# A nanobody against a Crp/Fnr family transcriptional regulator

The surface covered by this nanobody was mostly helical: an acid-rich stretch of a gammaproteobacterial Crp/Fnr family transcriptional regulator, together with part of a neighboring helix. All structures and binding effects here were computational predictions, and none was measured.

Target sequence: MDAFDQLRKIFSALSGDDRNALLRYATFLHHDGDGVKSGEVVEAAAKENPQGLLRPKNERVVMAIRRLSETYPMLNHDKLLKQSADLMSAHLVSGREAAEVIDELEEIFQSHYQIYIDE

Starting nanobody: EVQLVESGGGLVQPGGSLRLSCTTSTSFKGIATIGWYRQAPGKQRELVASISSLGRTKYADSMKGRFTISRDNARNTVFLEMNNLTTEDTAVYYCNALRLERDGDFKDYWGQGTQVTVSS

Predicted complex (target, then binder):
Amino acid sequence: MDAFDQLRKIFSALSGDDRNALLRYATFLHHDGDGVKSGEVVEAAAKENPQGLLRPKNERVVMAIRRLSETYPMLNHDKLLKQSADLMSAHLVSGREAAEVIDELEEIFQSHYQIYIDE
Amino acid sequence: EVQLVESGGGLVQPGGSLRLSCTTSTSFKGIATIGWYRQAPGKQRELVASISSLGRTKYADSMKGRFTISRDNARNTVFLEMNNLTTEDTAVYYCNALRLERDGDFKDYWGQGTQVTVSS
Repeated sequence: MDAFDQLRKIFSALSGDDRNALLRYATFLHHDGDGVKSGEVVEAAAKENPQGLLRPKNERVVMAIRRLSETYPMLNHDKLLKQSADLMSAHLVSGREAAEVIDELEEIFQSHYQIYIDE
Repeated sequence: EVQLVESGGGLVQPGGSLRLSCTTSTSFKGIATIGWYRQAPGKQRELVASISSLGRTKYADSMKGRFTISRDNARNTVFLEMNNLTTEDTAVYYCNALRLERDGDFKDYWGQGTQVTVSS
């Protein structure tokens, strides 16, 4: 199953509110990829820090993906998006608990951040 | 490549304790989770315990209160303290690390395993 087919399956299983959240996340990622990226010079010692966003109680998985995207605006989007979608599918299709999936999402984002720091 | 080296296995009597160690060939940077799986003869490999890059621990229900996982980042080592062992804990214990590679894909790394045998 290619990534688009997987995303379509997930989107069709979401509630209206969660669809809107996923669309805002996808729009955020797409907008950052438009030629709006400045030619800012980023030195290795001036790497961006994560934002200090707190995890809400009883957070929904889609909202966690939005929060983590906002926490780590510097991160690579393609692989992270696929990995996030796989976890969303585990929640929606395989019935994994939201809190467990959100724990794993946080670990995935942190892992990508470590690679970013070491680049 | 990341190499994982387990140690601390052996023969122990029921009710006894062992401490397993897993040392990585590289720092824990990029490792999302590291931990222990075990496989008894004729059974599927199962999670025993894991610890994430953020310090979250996870234990299989059957290890309730008996096993403790910890991590020493300075020594690139993960420990599994096993207490009140029973014959049902007899298995090969494997260290596993889930590491994010530079291409953005996760890869599992496995050690060779260490035998734990609980018998009188």

Residues were numbered sequentially along each chain, without an antibody numbering scheme. In the binder's CDR2, R56 and K58 paired with the target's E100, D103, E104 and E106, while S52 and L54 met target E107. In CDR3, L100 and F106 lay against the target's Q83, I108, S111, H112 and I115, and binder residues 103 to 105 held target K79 and Q83. K29 of CDR1 reached target D118.

Each mutant was built on the current lead and compared with it. Changes always refer to the binder.

## 1. F28L/G30R/G55D

F28L/G30R/G55D was expected to enhance affinity and became the current lead. In CDR1, the new arginine packed against target Q114 and took over the salt bridge to D118 from binder K29. Positions 28 and 55 made no stable contact before or after. The arginine was the visible difference, but its share of the gain was not isolated.

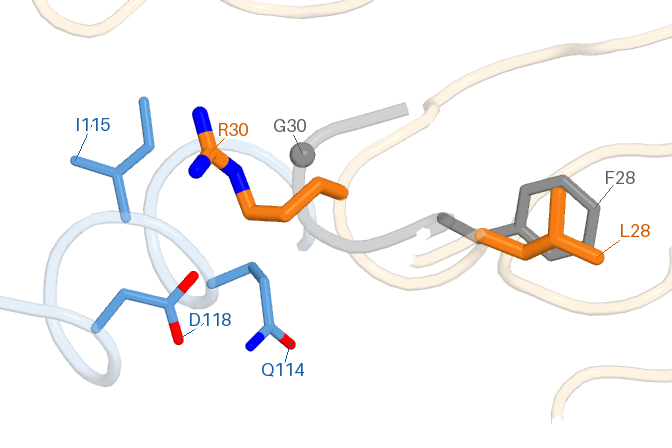
G30R and F28L near target Q114, I115 and D118, with old side chains gray, new ones orange and target residues blue. These views use one predicted model apiece and draw its polar contacts as dashes; the discussion ignores those that don't recur across predictions.

## 2. L98N/K107R

With L98N/K107R in CDR3, predicted affinity increased, and both changes were carried forward. Neither position held a steady contact with the target in either form, so the contacts did not explain the gain.

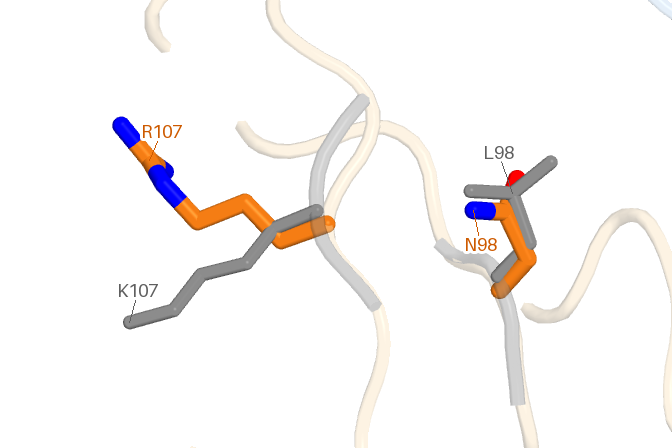
L98N and K107R, with no target residue near enough to draw.

## 3. S52R/L54M

S52R/L54M in CDR2 was disfavored by the calculation. Arginine traded the serine's hydrogen bond to target E107 for salt bridges to E104 and E107, but binder K58 lost its own bridge to E104. Methionine missed the leucine's contact with target Q110. The added charge may merely have competed for an acid that already had a partner.

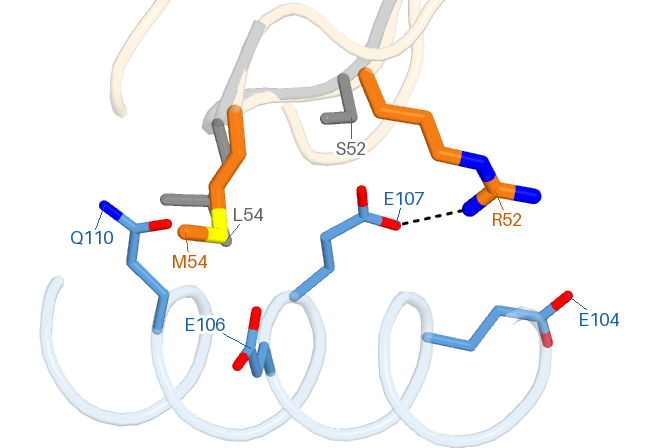
S52R and L54M beside target E104, E106, E107 and Q110.

## 4. R56Y/L100R/G104T

For R56Y/L100R/G104T, the predicted effect was strongly negative, and no reliable bound arrangement emerged. In the current lead, R56 bridged the target's D103, E106 and E107, L100 rested on S111, H112 and I115, and the G104 backbone bonded to Q83. Removing a charge from the acidic patch, putting one in a packing site or crowding the glycine could each have been responsible.

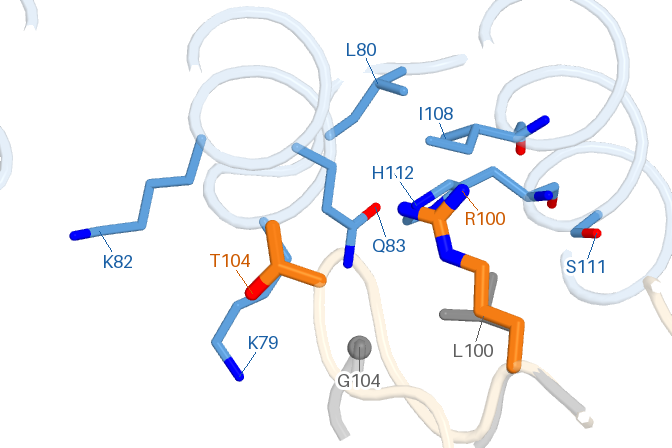
L100R and G104T overlaid on the earlier pose, near target K79, Q83, S111 and H112.

## 5. F106L

F106L alone sharply decreased predicted affinity. The CDR3 phenylalanine had lain against target Q83, I108 and S111, whereas leucine only grazed I108. Hydrophobic character was apparently not enough, and the site seemed to need the reach and broad face of the ring.

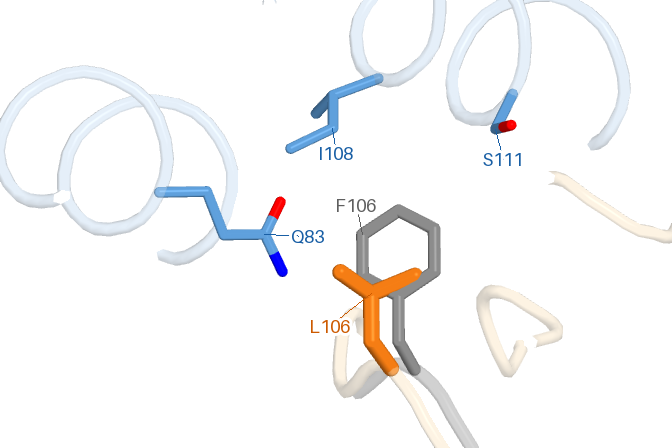
F106L among target Q83, I108 and S111.

## 6. K58D/R102Y/G104D

K58D/R102Y/G104D was expected to reduce affinity greatly. Reversing the charge at 58 removed the salt bridge to target E104. The new tyrosine packed on target I115, and the aspartate at 104 paired with K79, but binder D103 and D105 both let go of that lysine and F106 lost target Q83. The new contacts seemed a poor trade for the established ones.

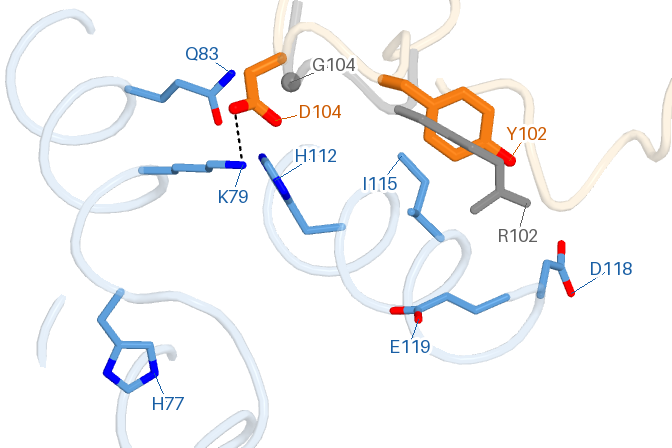
G104D and R102Y near target K79, Q83 and I115.

## 7. K29F

K29F in CDR1 had a negative predicted effect. The lysine had only brushed target Q114, and the phenylalanine found no lasting partner, although binder I31 now packed on Q114. These small shifts offered no clear explanation.

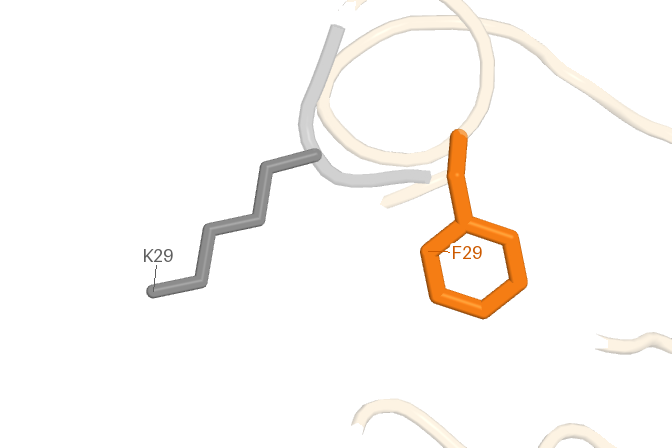
K29F with the old binder overlaid on the new pose, and no target residue near enough to draw.

## 8. R30E/L100V/D105E

Predicted affinity decreased with R30E/L100V/D105E. At position 30, a salt bridge to target D118 gave way to two negative charges close together. The shorter valine kept target S111 and I115 but lost H112, while the glutamate at 105 still paired with K79. Repulsion and thinner packing were both plausible causes.

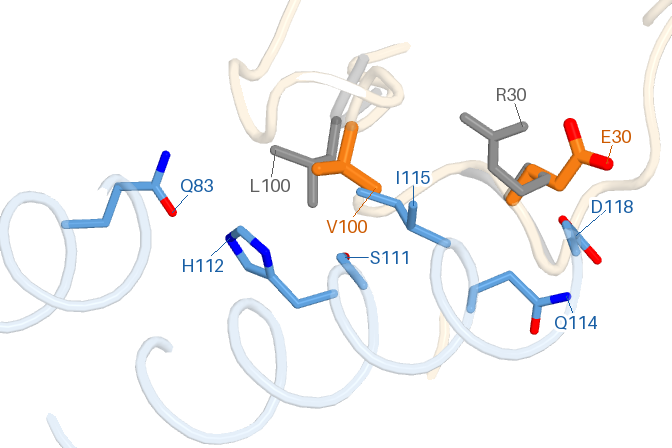
L100V and R30E near target S111, H112, I115 and D118.

## 9. R56K/D103S/G104N

R56K/D103S/G104N was strongly disfavored by the calculation, which could not place the binder with confidence. Lysine kept the charge at 56, but lacked the broad guanidinium group with which arginine had engaged three target acids. Binder D103 and G104 had bonded to target K79 and Q83 through their backbone, so an altered loop shape was another possible cause.

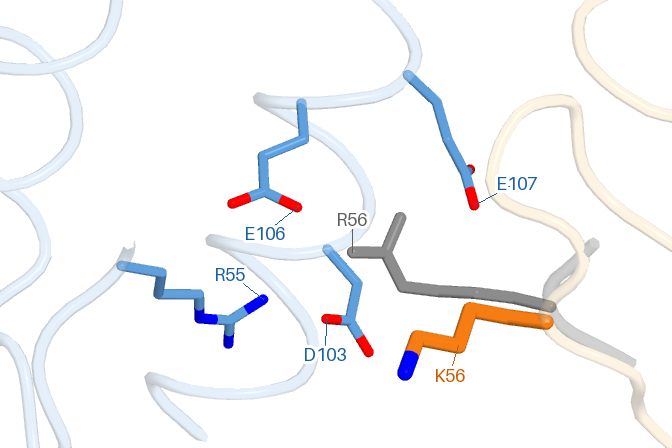
R56K overlaid on the earlier pose, beside target R55, D103, E106 and E107.

## 10. S52G

S52G was expected to reduce affinity. Without the hydroxyl, the hydrogen bond to target E107 disappeared. The backbone of binder S53 and L54 bonded to that glutamate instead, but R56 lost its salt bridge to it. The serine probably helped hold E107 where the rest of CDR2 could use it.

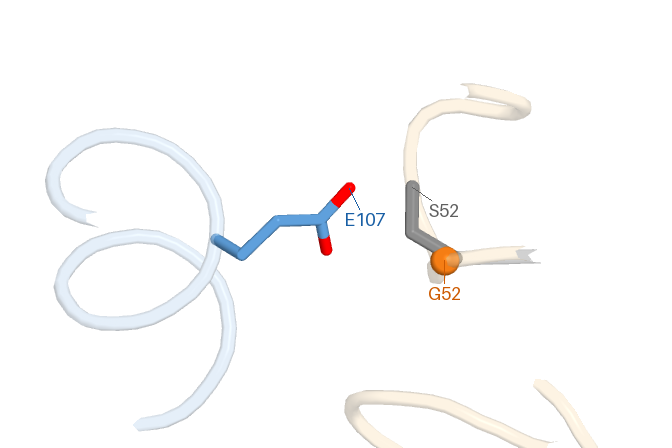
S52G beside target E107.

## 11. D105E

On its own, D105E left predicted affinity essentially unchanged and was not kept. Either acid formed the salt bridge to target K79, so the extra length seemed tolerable. This pointed to R30E or L100V as the likelier trouble in mutant 8.

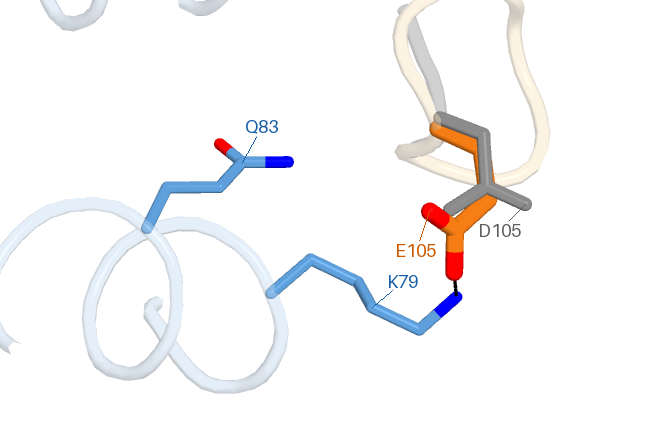
D105E near target K79 and Q83.

## 12. A32H

A32H in CDR1 was favored by the calculation and joined the current lead. Alanine had scarcely reached target S111. Histidine packed against E107 and I108 and hydrogen-bonded to both the E107 backbone and S111, although binder F106 gave up its contact with S111. A ring with polar nitrogens appeared to suit this underfilled, partly polar spot.

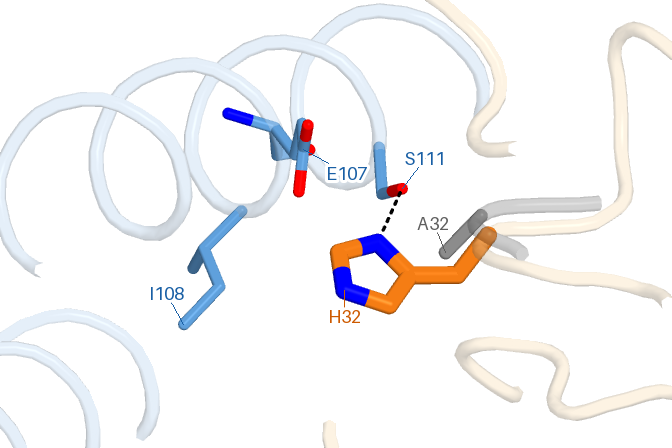
A32H against target E107, I108 and S111.

## 13. L54G/R56H

With L54G/R56H, predicted affinity fell steeply. Glycine made a backbone bond to target E107 but gave up the leucine's packing on E106, E107 and Q110. Histidine, shorter than arginine and mostly neutral, still touched target D103 but formed none of the salt bridges. Binder H32 also lost its bond to target S111. Much of the CDR2 grip was gone, though the two changes could not be weighed separately.

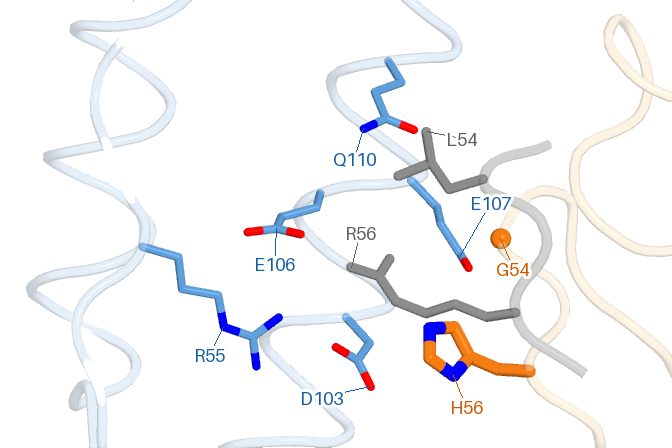
R56H and L54G near target D103, E106, E107 and Q110.

## 14. R30N

The predicted effect of R30N was about neutral, and arginine stayed. Asparagine lost the salt bridge to target D118 and only skimmed Q114 and D118. That bridge therefore seemed to be worth little, which argued against crediting it for the gain in mutant 1.

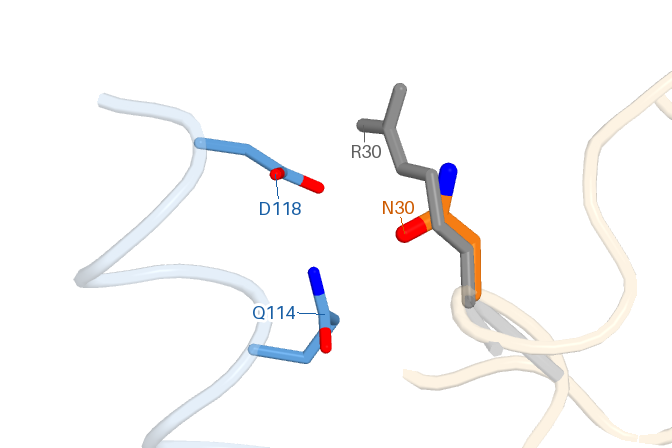
R30N near target Q114 and D118.

## 15. K29I/H32F

K29I/H32F had a large negative predicted effect. Isoleucine, like the lysine, made only glancing contact. Phenylalanine still packed on target E107 and I108 but could make neither of the histidine's hydrogen bonds, and binder F106 lost target I108. The missing bonds were a likely cause, though K29I may have contributed, since replacing that lysine had already been disfavored.

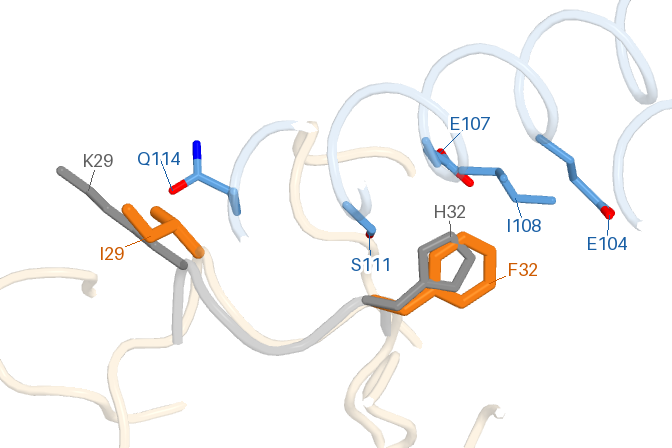
H32F and K29I near target E107, I108, S111 and Q114.

## 16. S53V

S53V in CDR2 increased predicted affinity and was carried forward. Serine had sat just at the edge of target Q110 and S111, whereas valine packed on E107 and Q110, probably covering the nonpolar stems of their side chains. Elsewhere, binder K29 settled against target Q114 and F106 lost contact with I108.

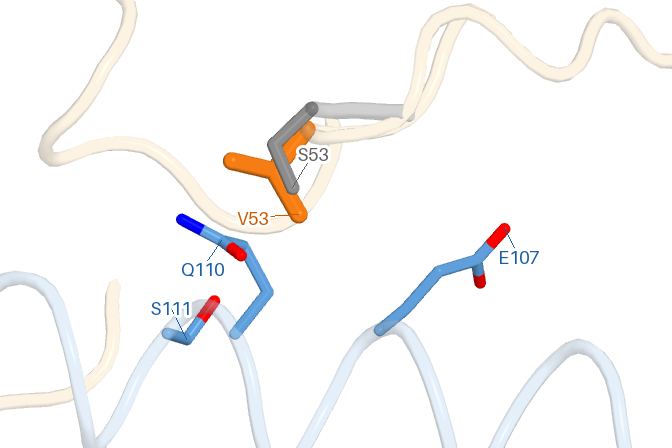
S53V beside target E107, Q110 and S111.

## 17. L100G

L100G was expected to reduce affinity severely and yielded no dependable model of the complex. It removed the side chain that had covered target S111, H112 and I115, and may also have loosened CDR3. As a lone change, it showed how heavily the prediction depended on this position.

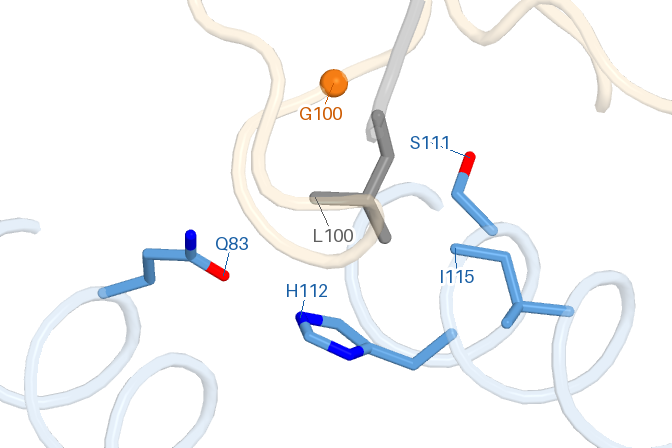
L100G overlaid on the earlier pose, near target S111, H112 and I115.

## What the predictions favored

The best design was mutant 16, which carried F28L/G30R/A32H/S53V/G55D/L98N/K107R. Its predicted affinity was far above that of the start, and its interface was modelled with confidence.

Final nanobody: EVQLVESGGGLVQPGGSLRLSCTTSTSLKRIHTIGWYRQAPGKQRELVASISVLDRTKYADSMKGRFTISRDNARNTVFLEMNNLTTEDTAVYYCNANRLERDGDFRDYWGQGTQVTVSS

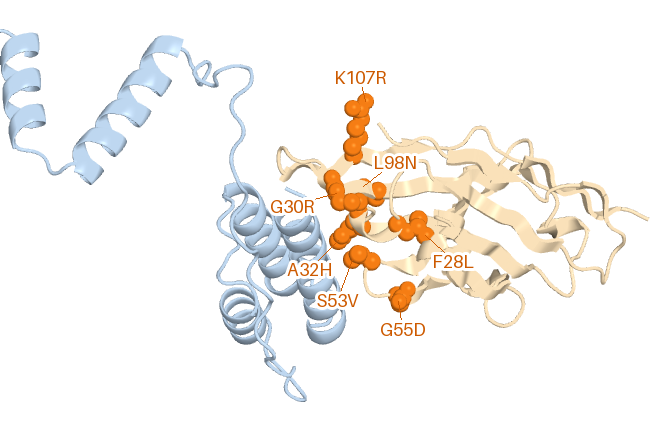
The final complex, with the target pale blue, the binder pale orange and the side chains changed from the start as orange spheres.

In CDR3, the predictions favored leucine at 100 against target S111, H112 and I115, an aromatic ring at 106 against Q83, and either acid at 105 for K79. In CDR1, they favored a hydrogen-bonding histidine at 32, facing target E107, I108 and S111. Along the acidic helix, CDR2 did best with serine at 52 for target E107, and valine and leucine at 53 and 54 for packing around E107 and Q110.

Binder R56 and K58 supplied positive charge to the target's acids, and G104 bonded to target Q83 through its backbone. Every mutant that altered one of these three fared much worse in the calculation, though always alongside other changes. At the rim, position 30 accepted arginine or asparagine, while lysine remained the preferred residue at 29.

The predictions argued against shrinking binder L100 or F106 and against removing the hydroxyl at 52. Less certainly, they argued against a purely nonpolar ring at 32, acids facing the target's acids, and new charges that took partners from existing salt bridges.